# Nanobody notebook: a binder for a YopX domain

Target, a YopX protein domain-containing protein from Bacillales: MDKKIQVSRPIKFRAWDVFAKEMDYEVTIDPDGKVAAFNPLDGQYVRGFSDDEKVLMQYTGLKDRNGKEIYEGDVIQMDCGCDSEYGCSHGPWHGYVKWDPETASYELRDMDGRWSGEAFEESMTDEYLVVGNIYETPLEDTP

Starting binder, a nanobody numbered sequentially from its first residue: EVQLVESGGGLVQAGGSLRLSCVASGITIDNLLMAWYRQPPGNERDWVATIWGDRTFYADSVKGRFTVSRDNAKNTLYLQMNSLEPEDTATYYCWDAPYDIWGQGTLVTVSS

Every structure here, and every gain, loss or lack of change, was computed; none was measured.

## CDR1 and CDR2

Trial 1 was L32I, set in the starting design, which served as the first reference. Leu32 sits in CDR1, where it packed against the target's Tyr135. Basically, the mutation was predicted to push binding nowhere, so the reference stayed as it was. Ile32 kept the Tyr135 contact, and the binder's Trp95 picked up one with the target's Asp112. Swapping one greasy side chain for another of equal size probably left this spot much as before.

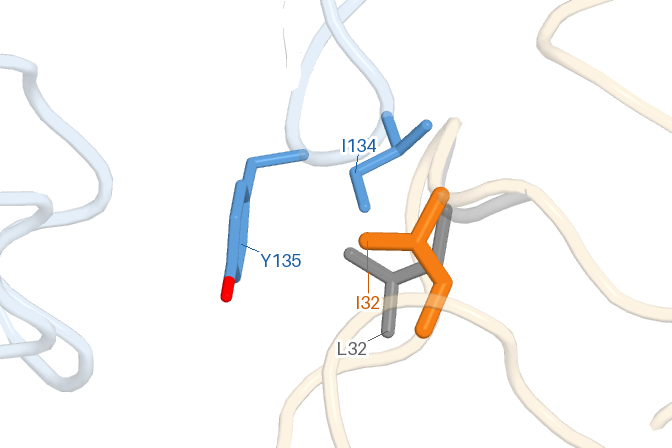
Close-up of L32I with target residues Ile134 and Tyr135; the old side chain is gray, the new one orange and the target blue. Each close-up shows one of several predicted models, with close polar atoms joined by dashes; some don't hold up in repeat predictions, and the text doesn't count them.

Trial 2 was G53R, in CDR2. Gly53 has no side chain and only grazed the target's Pro138. Placed in the reference, G53R was predicted to shift binding to the target unfavorably, and it was dropped. The model could not settle on a reliable placement for the variant, so no new contacts can be read. A likely reason is size: arginine puts a long, charged side chain where there had been none.

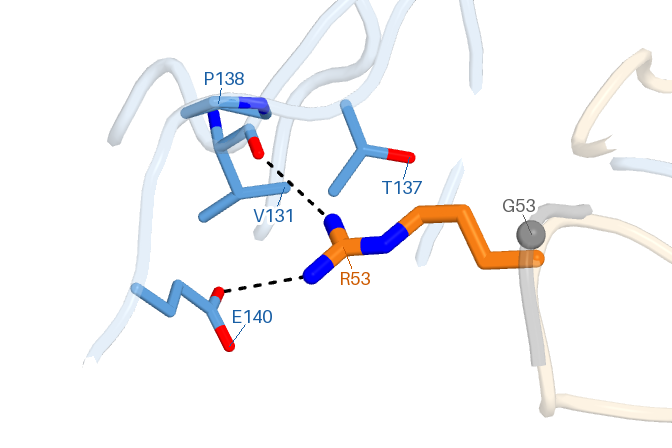
Close-up of G53R with target residues Val131, Thr137, Pro138 and Glu140.

Trial 3 was L33I, back in CDR1. Leu33 packed on the target's Tyr96, Met111 and Ile134, and its backbone shared a hydrogen bond with the backbone of Ile134. Set against the reference, the variant was predicted to be the inferior binder, and the reference was kept. Its pose was too uncertain to compare contacts. Isoleucine matches leucine in size and greasiness, so neither property explains the drop.

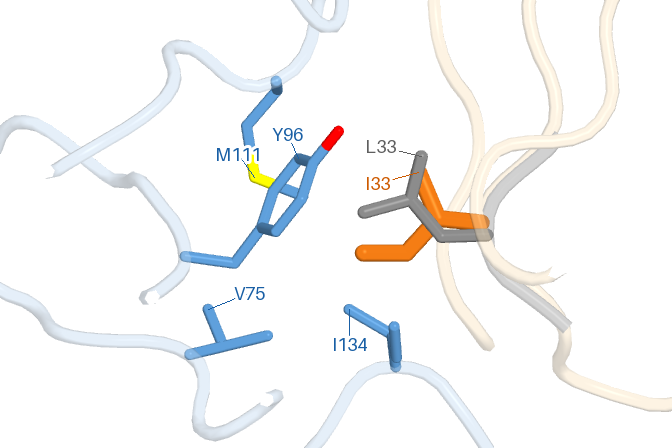
Close-up of L33I with target residues Val75, Tyr96, Met111 and Ile134.

Trial 4 was L32F, at the position tried first. In the reference, Leu32 still packed on the target's Tyr135 alone. Engagement of the target was predicted to intensify by a large margin, and L32F became part of the new reference. Phe32 kept Tyr135 and added the target's Trp16. Elsewhere, the binder's Asn31 lost its hydrogen bond to Thr137, and Phe57 lost its contact with His94. The inferred gain is aromatic: a larger, flat side chain now lay against two aromatic residues of the target, which seems to have outweighed those losses.

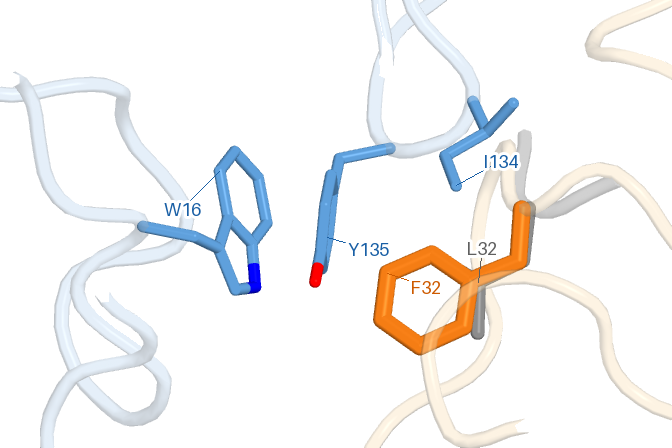
Close-up of L32F with target residues Trp16, Ile134 and Tyr135.

Trial 5 was G53L, made in the reference that now carried Phe32. Gly53 lightly touched the target's Thr137 and Pro138. With leucine there, interaction with the target was predicted to be strongly disfavoured, and the mutation was not carried forward. Once more the modelled complex was too unsure to yield contacts. Leucine is uncharged, so charge cannot be the whole problem at this position; added bulk is the explanation that fits both arginine and leucine.

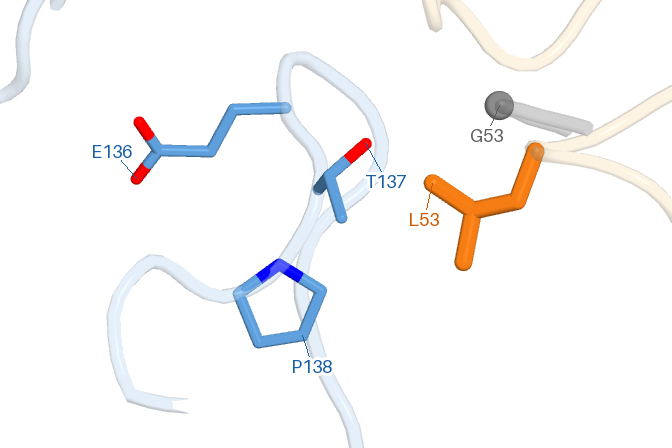
Close-up of G53L with target residues Glu136, Thr137 and Pro138.

Trial 6 was L33I again, this time beside Phe32. Leu33 packed on the target's Met111 and Ile134 and kept its backbone-to-backbone hydrogen bond with Ile134. The mutation was predicted to push binding downward, and by a wide margin, so the reference held. As before, the variant had no trustworthy pose. The result agreed with the earlier one in direction, but the contacts offered no reason for it.

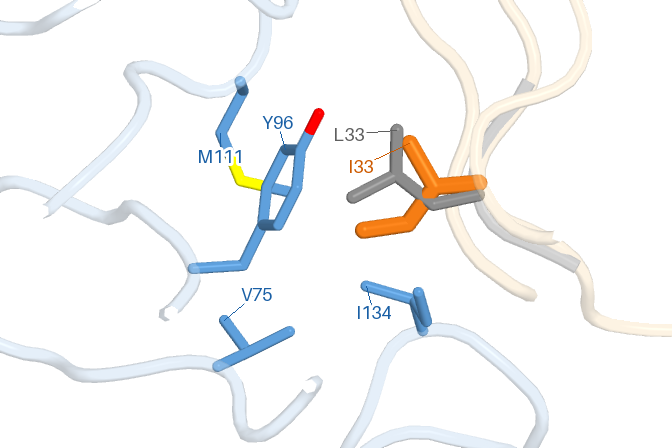
Close-up of L33I, beside Phe32, with target residues Val75, Tyr96, Met111 and Ile134.

## CDR3 and CDR2 position 55

Trial 7 was P98A, in CDR3. Pro98 packed on the target's Ile134 and Tyr135. Placed in the reference, P98A was predicted to shift binding very unfavorably, and proline was retained. Ala98 still packed on Tyr135, and its backbone formed a hydrogen bond to that residue, but the contact with Ile134 was gone. Alanine's smaller side chain offers less greasy surface, which may be part of the reason, though the missing contact looks modest beside so large a predicted drop.

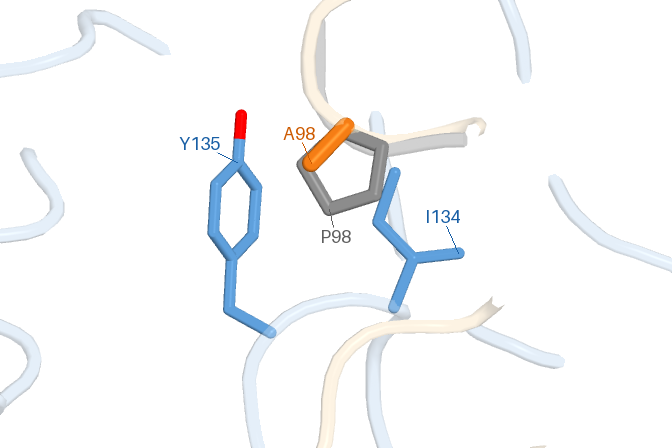
Close-up of P98A with target residues Ile134 and Tyr135.

Trial 8 was W95F, also in CDR3. Trp95 packed on the target's Tyr96, Asp112 and Gly113. Set against the reference, the variant was predicted to be the superior binder, and W95F was carried forward alongside L32F. Phe95 itself only brushed Tyr96. Around it, though, the binder's Trp47 gained Gly113, Phe57 gained Asp112 and Ala97 gained Tyr96, while Tyr37 lost its hydrogen bond to the backbone of Asp112 and Tyr99 lost Val55. One inference is that a smaller aromatic side chain gave its neighbours room to pack.

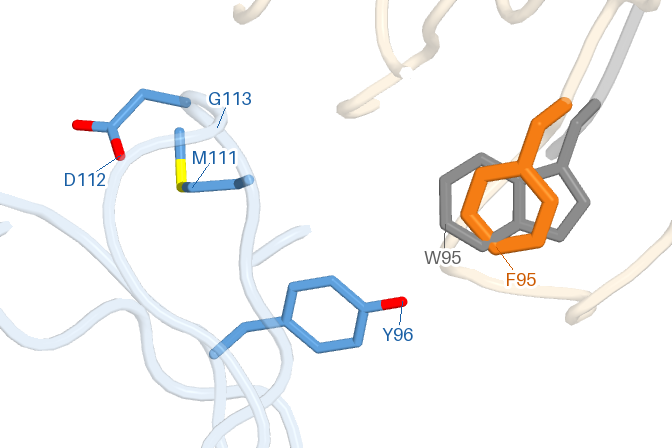
Close-up of W95F with target residues Tyr96, Met111, Asp112 and Gly113.

Trial 9 was Y99F, in the reference now carrying Phe32 and Phe95. Tyr99, in CDR3, made only slight contact with the target's Val18 and Val55. Engagement of the target was predicted to persist unchanged, and the reference kept its tyrosine. Phe99 packed on Val55. The two side chains differ only by a hydroxyl group, which apparently contributed little here.

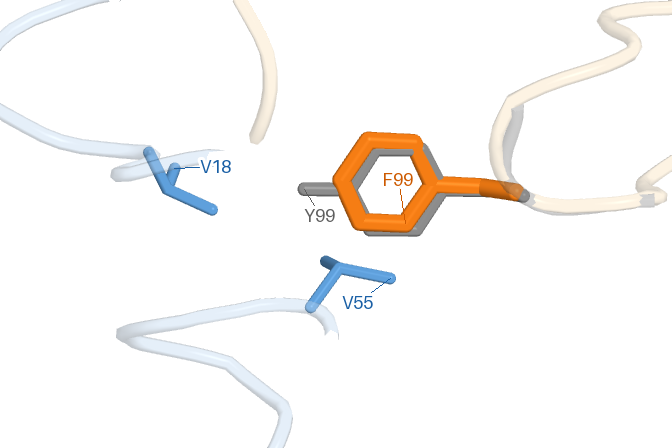
Close-up of Y99F with target residues Val18 and Val55.

Trial 10 was R55V, in CDR2. Arg55 packed on the target's Pro138, and its side chain hydrogen-bonded to the backbone of Leu139. With valine in its place, interaction with the target was predicted to be unaffected, so the reference stood. Val55 kept Pro138 but lost the hydrogen bond. Greasy contact with Pro138 may be enough at this position, with arginine's charge and polarity adding little.

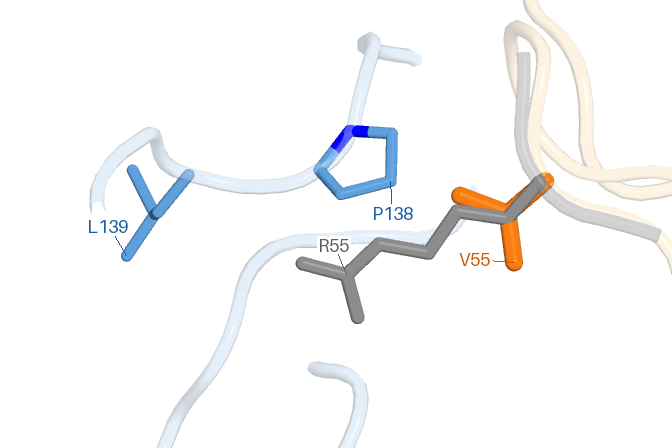
Close-up of R55V with target residues Pro138 and Leu139.

## CDR1 in the updated reference

Trial 11 was F32N. Phe32 packed on the target's Trp16 and Tyr135. The mutation was predicted to push binding downward, and phenylalanine stayed. Asn32 made only faint contact with Ile134 and Tyr135, and Trp16 was left without its partner. Asparagine is small and polar, a poor match for this aromatic patch, which is the likely reason.

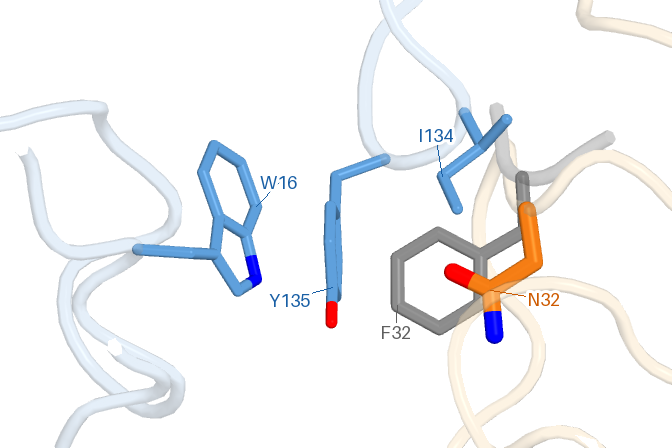
Close-up of F32N with target residues Trp16, Ile134 and Tyr135.

Trial 12 was L33F. Leu33 packed on the target's Tyr96, Met111 and Ile134, with its backbone paired to that of Ile134. Placed in the reference, L33F was predicted to shift binding unfavorably, and it was set aside. Phe33 kept Tyr96, Ile134 and the backbone pairing, but exchanged Met111 for Val75. The binder's Trp47 gained a hydrogen bond to the backbone of Met111, while Phe57 lost Asp112. Phenylalanine's extra bulk may have disturbed the packing around Met111, but that could not account for the isoleucine results.

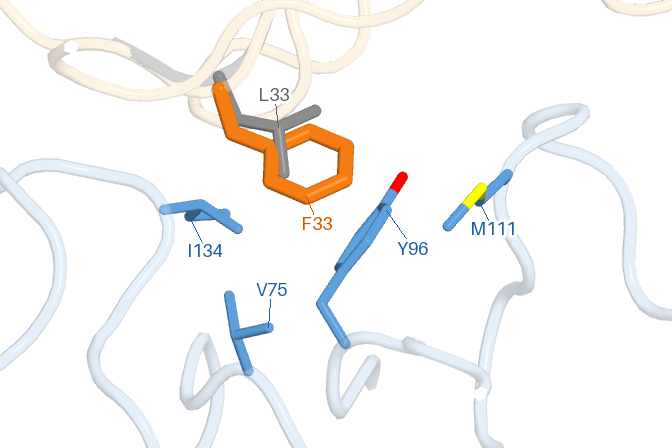
Close-up of L33F with target residues Val75, Tyr96, Met111 and Ile134.

Trial 13 was L33V, starting from the same Leu33 contacts. Set against the reference, the variant was predicted to be indistinguishable in binding, and leucine was kept. Val33 held Met111, Ile134 and the backbone pairing but let go of Tyr96. Nearby, the binder's Trp52 lost its packing on Asn133, and Phe57 lost Met111. A smaller greasy side chain was evidently tolerated in the model. Why valine passed when isoleucine did not is something these contacts leave open.

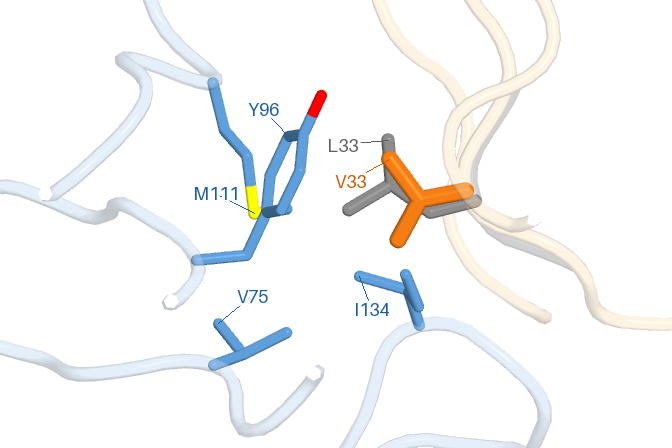
Close-up of L33V with target residues Val75, Tyr96, Met111 and Ile134.

## CDR2 and CDR3 around Met111 and Ile134

Trial 14 was W52Y, in CDR2. Trp52 packed on the target's Val75, Met111, Val131, Gly132, Asn133 and Pro138, and its side chain hydrogen-bonded to the backbones of Asn133 and Glu136. Engagement of the target was predicted to wane, and tryptophan remained. Tyr52 kept Val75, Met111, Pro138 and the hydrogen bond to the backbone of Asn133, but lost the rest. Tyrosine is aromatic too, so the likely shortfall is size: it covers less of the target.

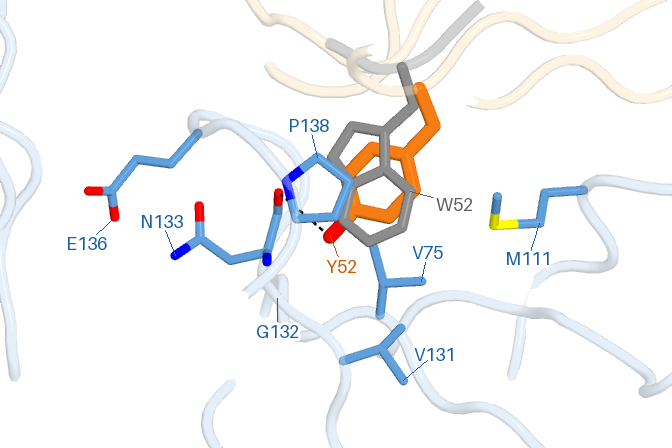
Close-up of W52Y with target residues Val75, Met111, Val131, Gly132, Asn133, Glu136 and Pro138.

Trial 15 was A97P, in CDR3. Ala97 packed on the target's Tyr96 and Ile134. With proline there, interaction with the target was predicted to be disfavoured, and alanine was kept. Pro97 held Tyr96 but lost Ile134. The binder's Tyr99 gained Val55, while Asp100 lost its salt bridge with the target's Arg109. Losing that pairing of opposite charges is a plausible cause.

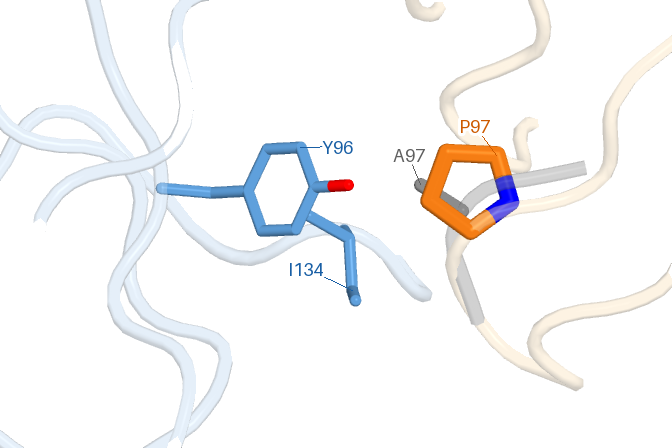
Close-up of A97P with target residues Tyr96 and Ile134.

Trial 16 was F57Y, in CDR2. Phe57 packed on the target's His94, Met111 and Asp112. Basically, the mutation was predicted to push binding nowhere, and the reference was unchanged. Tyr57 kept Met111 and Asp112 but not His94. The added hydroxyl group brought no visible new contact, in keeping with the flat result.

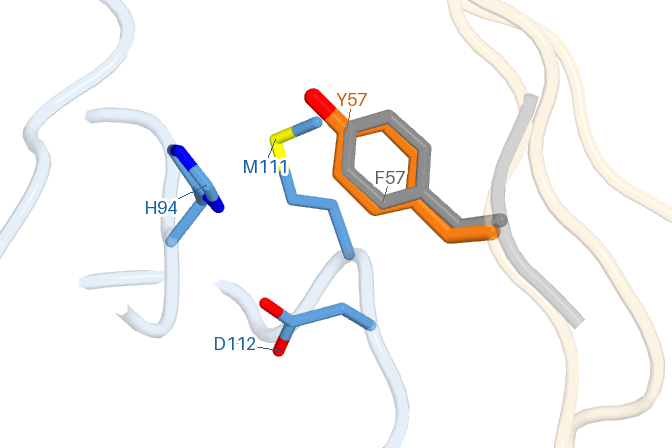
Close-up of F57Y with target residues His94, Met111 and Asp112.

The best design overall was therefore the starting nanobody with L32F + W95F, predicted to bind far better than the start: EVQLVESGGGLVQAGGSLRLSCVASGITIDNFLMAWYRQPPGNERDWVATIWGDRTFYADSVKGRFTVSRDNAKNTLYLQMNSLEPEDTATYYCFDAPYDIWGQGTLVTVSS

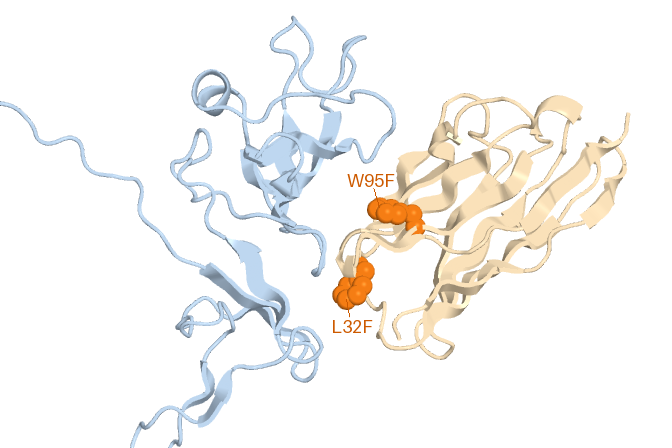
The whole complex, with the target pale blue, the binder pale orange and the side chains that differ from the start shown as orange spheres.

## What this target wants from a binder

The predictions favor an aromatic side chain at binder position 32, facing the target's Trp16 and Tyr135. Phenylalanine did best there, leucine and isoleucine were about equal to each other, and asparagine fell behind phenylalanine.

Position 52 favors tryptophan, whose broad surface spans Val75, Met111 and the stretch from Val131 to Pro138. Position 33 favors leucine or valine beside Met111 and Ile134. Isoleucine and phenylalanine are best avoided there, although no single property explains that pattern.

In CDR3, the predictions favor proline at 98 and alanine at 97, near Ile134, and phenylalanine over tryptophan at 95. Position 53 is best left as glycine, since both larger side chains tried there were predicted to hurt. Positions 55, 57 and 99 look more forgiving: each accepted the one replacement tried, with greasy or aromatic contact preserved.

Charge matters at the edges. In the model of the best design, the binder's Asp30 pairs with the target's Lys21, and Asp100 with Lys98 and Arg109. Neither aspartate was mutated, so their value is inferred, but keeping acidic groups near these basic residues is sensible. Conversely, the binder's Glu1 lies near Asp52 and its Lys63 near Arg114, like charges that a further design might relieve.

Overall, the predictions favor aromatic and greasy side chains sized to fit the centre, with acidic ones facing the target's basic residues. They count against bulk at position 53 and a small polar residue at position 32.